# Side-chain substitutions in a minibinder against a YlbF family regulator

The target was a YlbF family regulator from Oscillospiraceae.

Target sequence: MEEKIVSMAREIGKLLQEEECYAKMESERIASDADKELQDLIGEFNLKRIAINEEGMKKDRDQEKIQNFNNEMREIYGKIMQNEHMIAYNEAKSELDKIVGRVAAIITNSANGEDPETTDVHQGCSGDCSGCSSCG

Starting binder: GFSFIFSLISIYHKIYESPDGDEALLELLDENENDPDIVLFLLAMALSNPDEFDDEIYDLAKEKYEELIQ

Here is the predicted structure of the unmutated complex.
């Protein structure tokens, strides 16, 4: 019944919000909002994004100017990504995304006729199938 | 609360860390095809690295953006 399927999907949503990585994302987002140096860097990043867009929309855009803004943006990005709260947030988001992706794969594969008890996300061999004896 | 800026930084990270910038940009464009602010950002990324991205990628992103602002 459609109502039962939707009810189970809502339960999956609640369980996702109970995941440790979900709580970690929220706590690191809050910590990042309180980190003044990080927020200043994020503001600078956004200013460079705006500058690139403004120049890029011109008929006679100056490509060297765009490249210089991009070089500055890459430097700011590097500093942002060194921040401990950004590192932790991205790691937790990656973990949550993997769970969601796995659930989506099981649902899609089941709808396509695979056995729901055994189907899972598929992972390719590391580029050499003859060398995949350890993965079976 | 999730800030828009975190989305942009995450997108920039994905493209910057990718071994194939064209594939990453196409994937992001497809995933975000209904958000004009993100599509415009992807356009700016293609413009800022013309040697790194094919002209066809730029043309596709521009078409998507123009569709959204109609």
């Amino acid at each position: 019944m459609e109502e039962k399927i939707v009810s189970m999907a809502r339960e999956i949503g609640k369980l996702l919000q109970e995941e440790e990585c979900y709580a970690k994302m929220e706590s690191e987002r809050i910590a990042s909002d309180a980190d003044k140096e990080l927020q200043d860097l994020i503001g600078e990043f956004n200013l460079k994004r705006i500058a690139i867009n403004e120049e890029g929309m011109k008929k006679d855009r100056d490509q060297e100017k765009i490249q210089n803004f991009n070089n500055e943006m890459r430097e700011i990005y590097g500093k942002i990504m060194q921040n401990e709260h950004m590192i932790a947030y991205n790691e937790a988001k990656s973990e949550l995304d993997k769970i969601v992706g796995r659930v989506a794969a099981i649902i899609t594969n089941s709808a396509n006729g695979e056995d729901p008890e055994t189907t899972d996300v598929h992972q390719g061999c590391s580029g050499d199938c003859s060398g995949c004896s350890s993965c079976g | 609360g999730f800030s828009f800026i975190f989305s942009l930084i995450s997108i920039y990270h994905k493209i910057y860390e990718s071994p194939d910038g064209d594939e990453a940009l196409l994937e992001l464009l497809d995933e975000n095809e209904n958000d004009p602010d993100i599509v415009l950002f992807l356009l700016a990324m293609a413009l800022s690295n013309p040697d790194e991205f094919d002209d066809e990628i730029y043309d596709l992103a521009k078409e998507k953006y123009e569709e959204l602002i109609q």

None of these binders was made or assayed; every structure and binding effect was predicted by computation.

## Helices 1 and 3 of the binder

In design 1, predicted binding deteriorated after F6W, I9M and F41Y. Binder F6 had rested on target M86 and Y89, I9 on target F45, Y77 and I80, and F41 on target R49. The variant could not be placed reliably. Its larger or more flexible side chains may have fitted poorly, but none could be singled out.

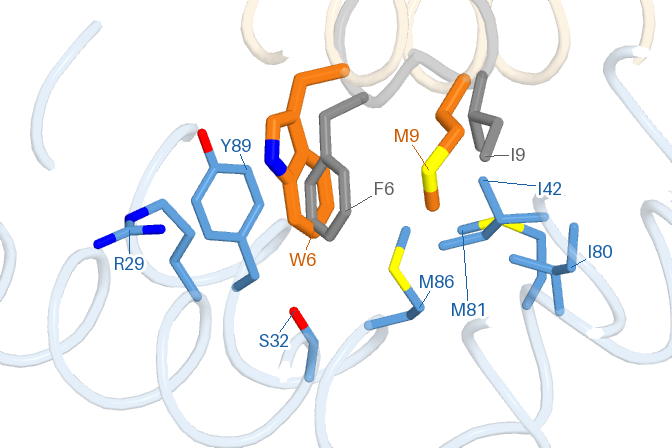
I9M and F6W, overlaid on the earlier pose near target I80, M86 and Y89, with old side chains gray, new ones orange and target residues blue. Dashes in these pictures mark polar contacts in a single prediction; the description keeps to bonds found in a majority of the models.

The modelled grip of design 2, carrying Y12I and L47F, loosened. Binder Y12 had spanned target F45, M73, R74 and Y77, while L47 met target G56 and R61 and made a backbone hydrogen bond to Q63. No dependable pose emerged, leaving lost reach at 12 and added bulk at 47 as possible causes.

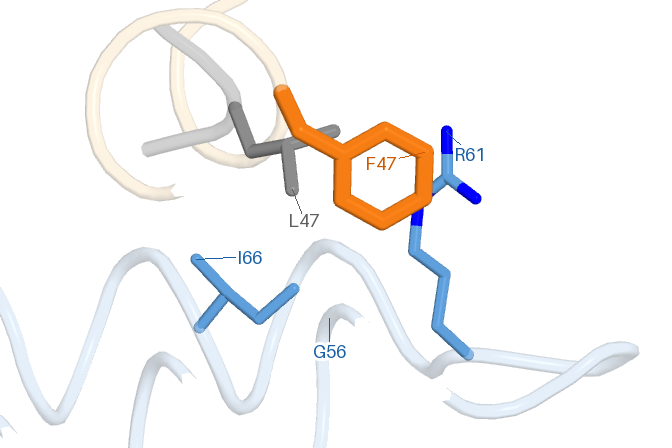
L47F, overlaid on the earlier pose beside target G56, R61 and I66.

When F2L and F6Y were applied in design 3, predicted binding went up. Binder position 2 only grazed the target before and after. Y6 kept the contacts with target M86 and Y89, added R29, S32 and I42, and hydrogen-bonded to D33 and Q39. Tyrosine, a ring with a polar tip, plausibly suited this mixed surface, although binder K14 also gained a salt bridge with target D97. This design replaced the starting binder as the incumbent.

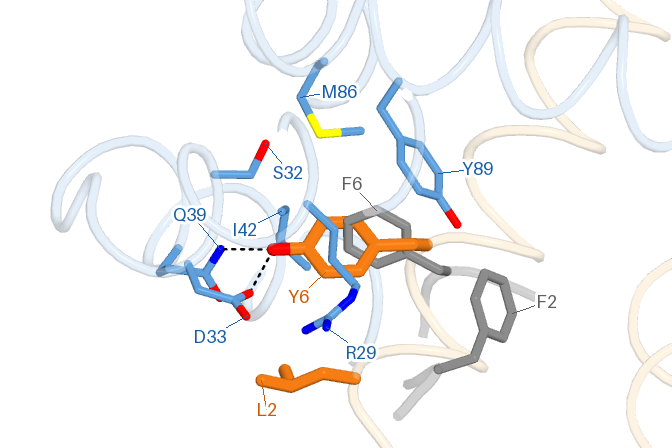
F6Y and F2L among target R29, D33, Q39, M86 and Y89.

Design 4, with F4Y and Y6I, was predicted to perform worse than the incumbent. Binder F4 had merely brushed target R49, whereas Y6 had been extensively engaged. The new pose was uncertain, but isoleucine has neither ring nor hydroxyl, making position 6 the likelier cause.

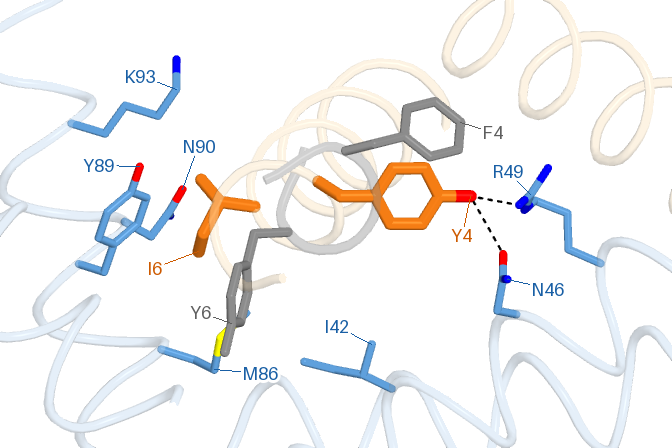
Y6I and F4Y near target I42, R49, M86 and Y89.

## The central contacts and their margins

Design 5 introduced E17Y and L40H and was expected to bind less strongly than the incumbent. Binder E17 had scarcely reached target Y77, and L40 had lain against target N53. A rigid histidine ring may have been awkward there, though no reliable pose was available to test the idea.

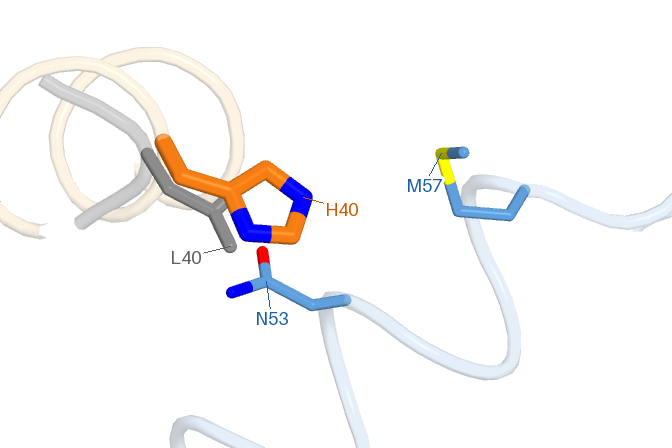
L40H beside target N53 and M57.

Relative to the incumbent, L8K and D20Q in design 6 sharply lowered predicted affinity. Binder L8 had leaned on target R49, while the loop residue D20 had no lasting contact. The complex was left unresolved; repulsion between lysine and the target arginine was a reasonable suspicion.

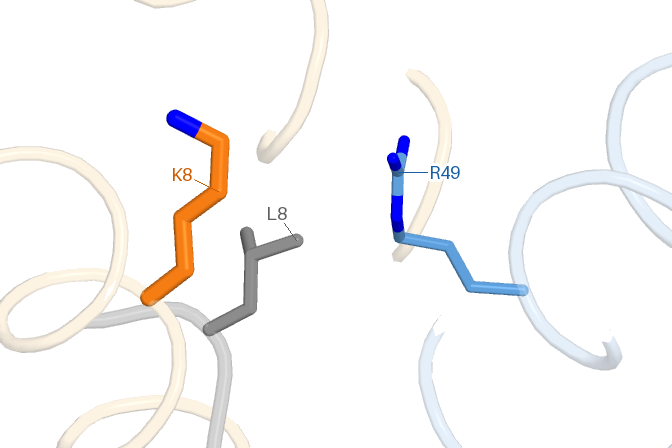
L8K, overlaid on the earlier pose next to target R49.

Predicted binding deteriorated severely in design 7, after F4Q, Y16P and E23V. Binder F4 and E23 had only skimmed target R49 and G127, respectively, but Y16 had packed against target R74 and Y77. No trustworthy pose resulted. Proline lacks a backbone amide hydrogen and may have disrupted helix 1 as well as removing the ring.

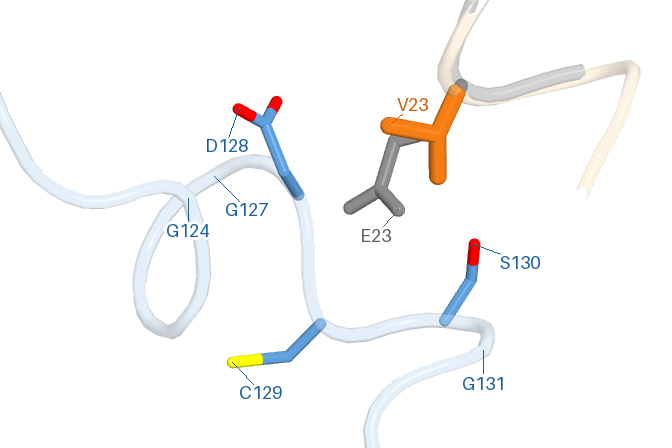
E23V, overlaid on the earlier pose near target G127, D128 and C129.

With L40G, S48A and Y58F, the modelled grip of design 8 tightened. Binder G40 exchanged leucine's packing on target N53 for a backbone hydrogen bond. A48 retained target N70 and added a backbone hydrogen bond to Q67, while position 58 still only grazed target R61. Smaller side chains may have let helix 3 approach more closely. The pose shifted: binder F4 gained target F45, I5 traded target N46 for I80 and M86, and Y6 lost target S32 and its bond to D33. All three substitutions entered the incumbent.

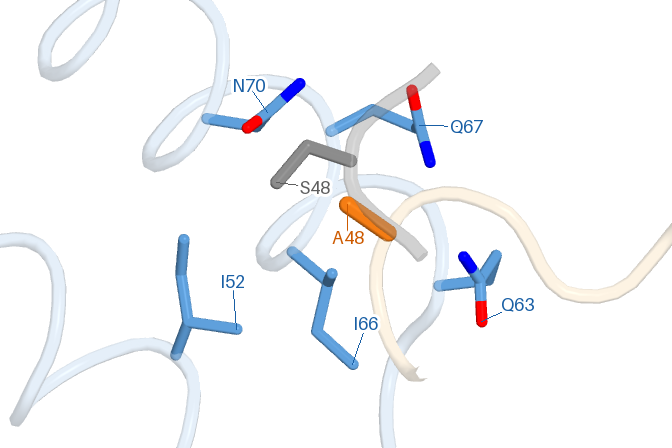
S48A amid target Q63, I66, Q67 and N70.

## The N-terminal patch and the face of helix 3

Once L2A, I5V and E66D were applied in design 9, predicted binding went down steeply. Binder L2 had by now settled on target R29, S32 and D33, whereas alanine hardly reached D33. V5 kept only target I42, losing Y77, I80, M81 and M86, and D66 lost a faint contact with target M57. Shortening two neighbouring hydrophobic side chains probably undermined the patch; binder G40 and Y65 also lost hydrogen bonds.

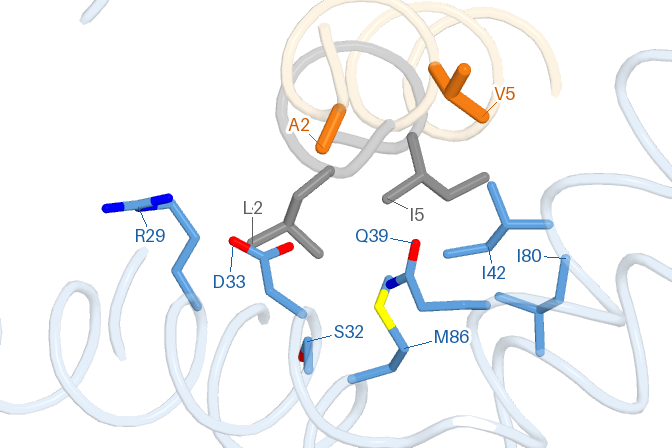
I5V and L2A facing target R29, D33, I42, I80 and M86.

Design 10, bearing Y12E and L43F, was predicted to outperform the incumbent. Binder Y12, by then packing only on target Y77, gave way to a glutamate that formed a salt bridge with target R74. F43 covered target N53, G56 and M57, where leucine had made only glancing contact. Charge pairing and a broad ring over the exposed glycine could both have helped, and both substitutions were carried forward.

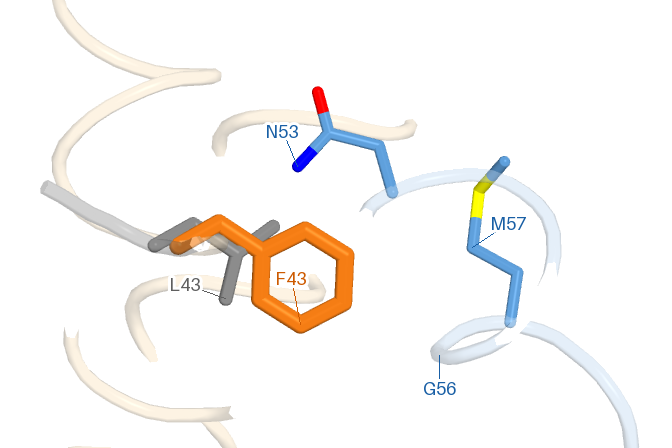
L43F against target N53, G56 and M57.

Design 11, with I5A and P36V, was expected to bind about as strongly as the incumbent, which was retained. Binder A5 lost target I80 but kept I42 and M86, and position 36 remained at the fringe of target R49. New contacts from binder F41 to target M73 and binder L47 to target R61 may have compensated. This tolerance suggested that shortening position 5 did not by itself explain design 9.

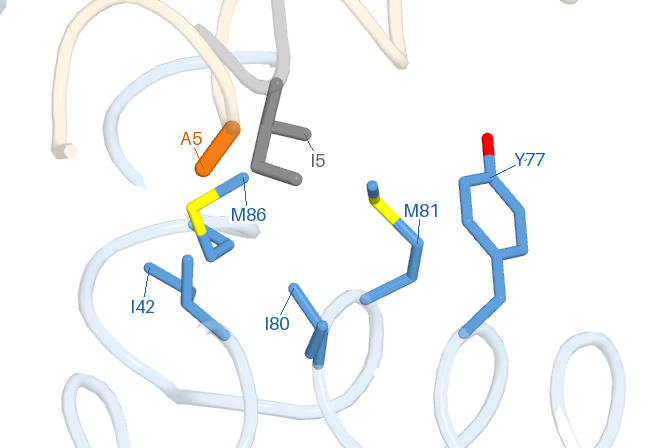
I5A near target I42, I80 and M86.

Measured against the incumbent's prediction, L2F, S10K and L47A raised the computed affinity of design 12. The restored binder F2 kept leucine's contacts with target R29, S32, M86 and Y89 and added a backbone hydrogen bond to D33. Position 10 stayed clear of the target. A47 relinquished target I52 and G56 but kept I66 and the backbone bond to Q63. Binder F4 gained target I42, and P50 gained target Q63, perhaps reflecting better seating of both helices. This design became the incumbent.

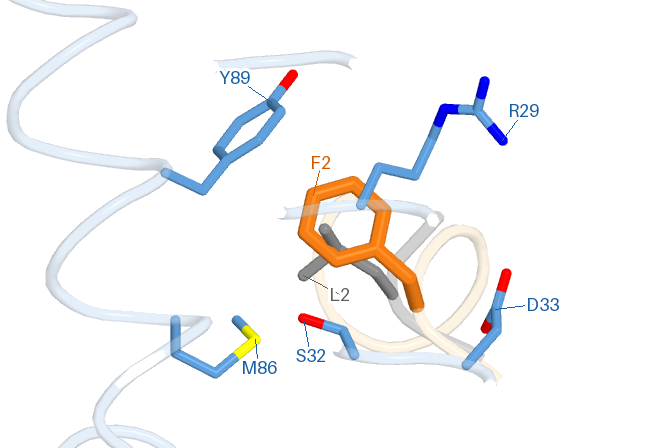
L2F among target R29, S32, D33, M86 and Y89.

## Around target M57 and N70

Predicted binding remained comparable in design 13, after H13E and E66Q. Neither residue at binder position 13 held a stable contact, and Q66 lay against target M57 as glutamate had. That contact apparently did not depend on charge. The incumbent was kept.

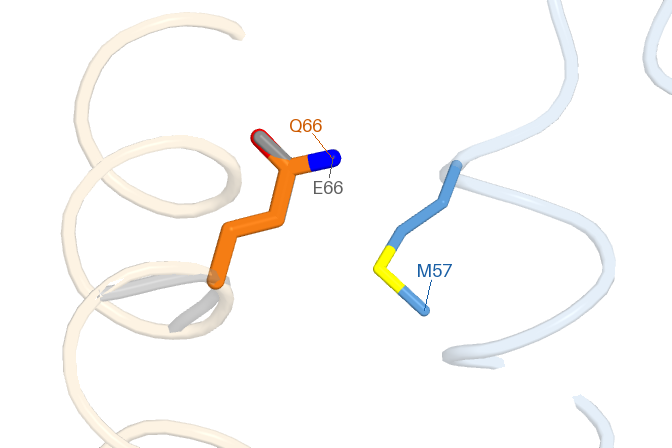
E66Q beside target M57.

The modelled grip of design 14, carrying I9L, K62Y and Y65R, loosened greatly. Binder L9 added target Y77 to M81, and Y62 kept target M57 while hydrogen-bonding to its backbone. R65 preserved the bond to target N53 but lost M57. The pose shifted, costing binder F2 its bond to target D33 and binder F4 its packing on target I42 and F45. These distant losses may have outweighed the local gains.

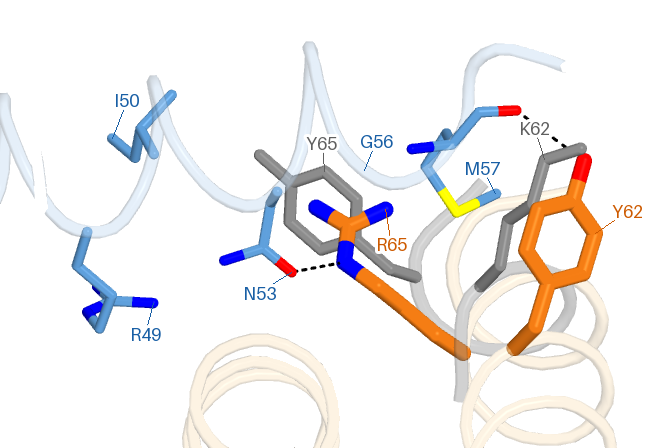
Y65R and K62Y near target N53, G56 and M57.

With D37E, F43Y and A47P applied in design 15, predicted binding went down markedly. Binder E37 lost aspartate's salt bridge with target R49, only brushing it and N46. Y43 kept its packing and added hydrogen bonds to the backbone of target G56 and M57, while P47 retained alanine's contacts. The broken ion pair and proline strain in helix 3 were both plausible causes.

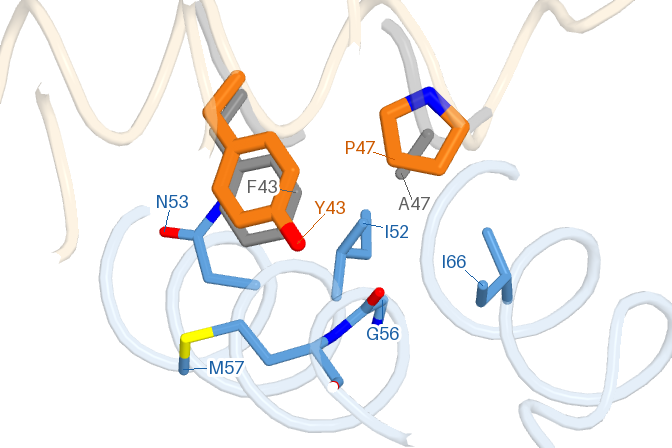
F43Y and A47P near target N53, G56, M57 and I66.

Design 16, combining Y6Q, A48Q and I69Y, was predicted to perform worse than the incumbent. Binder Q6 kept target Y89 but lost K93. Q48 hydrogen-bonded to target N70 in place of the backbone bond to Q67, and Y69 left target M57 to graze R49. Binder A47 also lost target I66, suggesting that glutamine at 48 held the helix away.

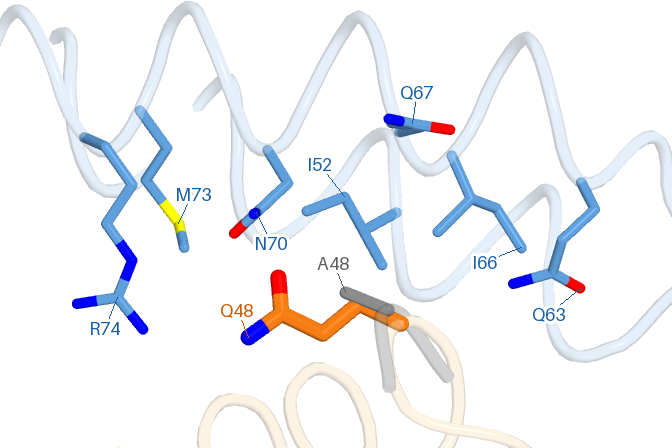
A48Q amid target I66, Q67 and N70.

## What the target asks of a binder

Design 12 was the best overall, with a confidently modelled interface and far better predicted binding than the start. It carried F6Y, S10K, Y12E, L40G, L43F, L47A, S48A and Y58F.

Final binder: GFSFIYSLIKIEHKIYESPDGDEALLELLDENENDPDIVGFLFAMAAANPDEFDDEIFDLAKEKYEELIQ

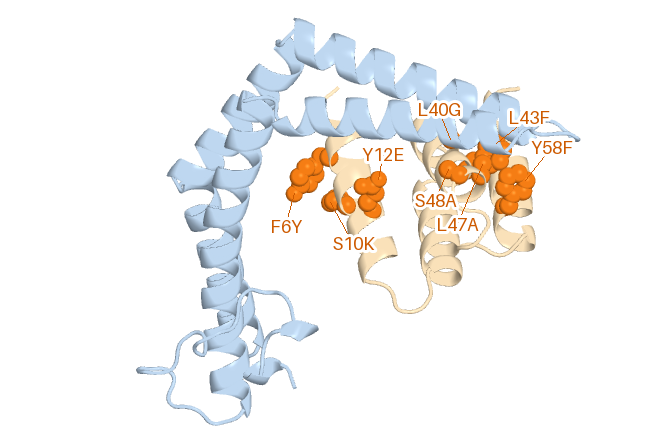
The final complex, with the target pale blue, the binder pale orange and side chains that differ from the start as orange spheres.

Because substitutions always came in groups, individual preferences remained inferences. On binder helix 1, the predictions favored a large hydrophobe at 2 and tyrosine at 6, both near target Y89. Nonpolar residues at 4, 5, 8 and 9 covered target I42, F45, I80 and M81, with alanine tolerated at 5. Glutamate was accepted at 12, although its salt bridge was not among the final contacts.

On binder helix 3, the predictions favored small residues at 40, 47 and 48, whose backbones bonded to target N53, Q63 and Q67. They also favored aspartate at 37 opposite target R49, and phenylalanine at 41 and 43, on target F45 and M73 and over target G56, respectively. On helix 4, binder K62, Y65, E66 and I69 gathered around target M57.

The predictions argued against new prolines within the helices, lysine at 8, replacing Y6, alanine at 2, and bulk at 40, 47 or 48. Extra side-chain hydrogen bonds did not rescue designs that lost contacts elsewhere.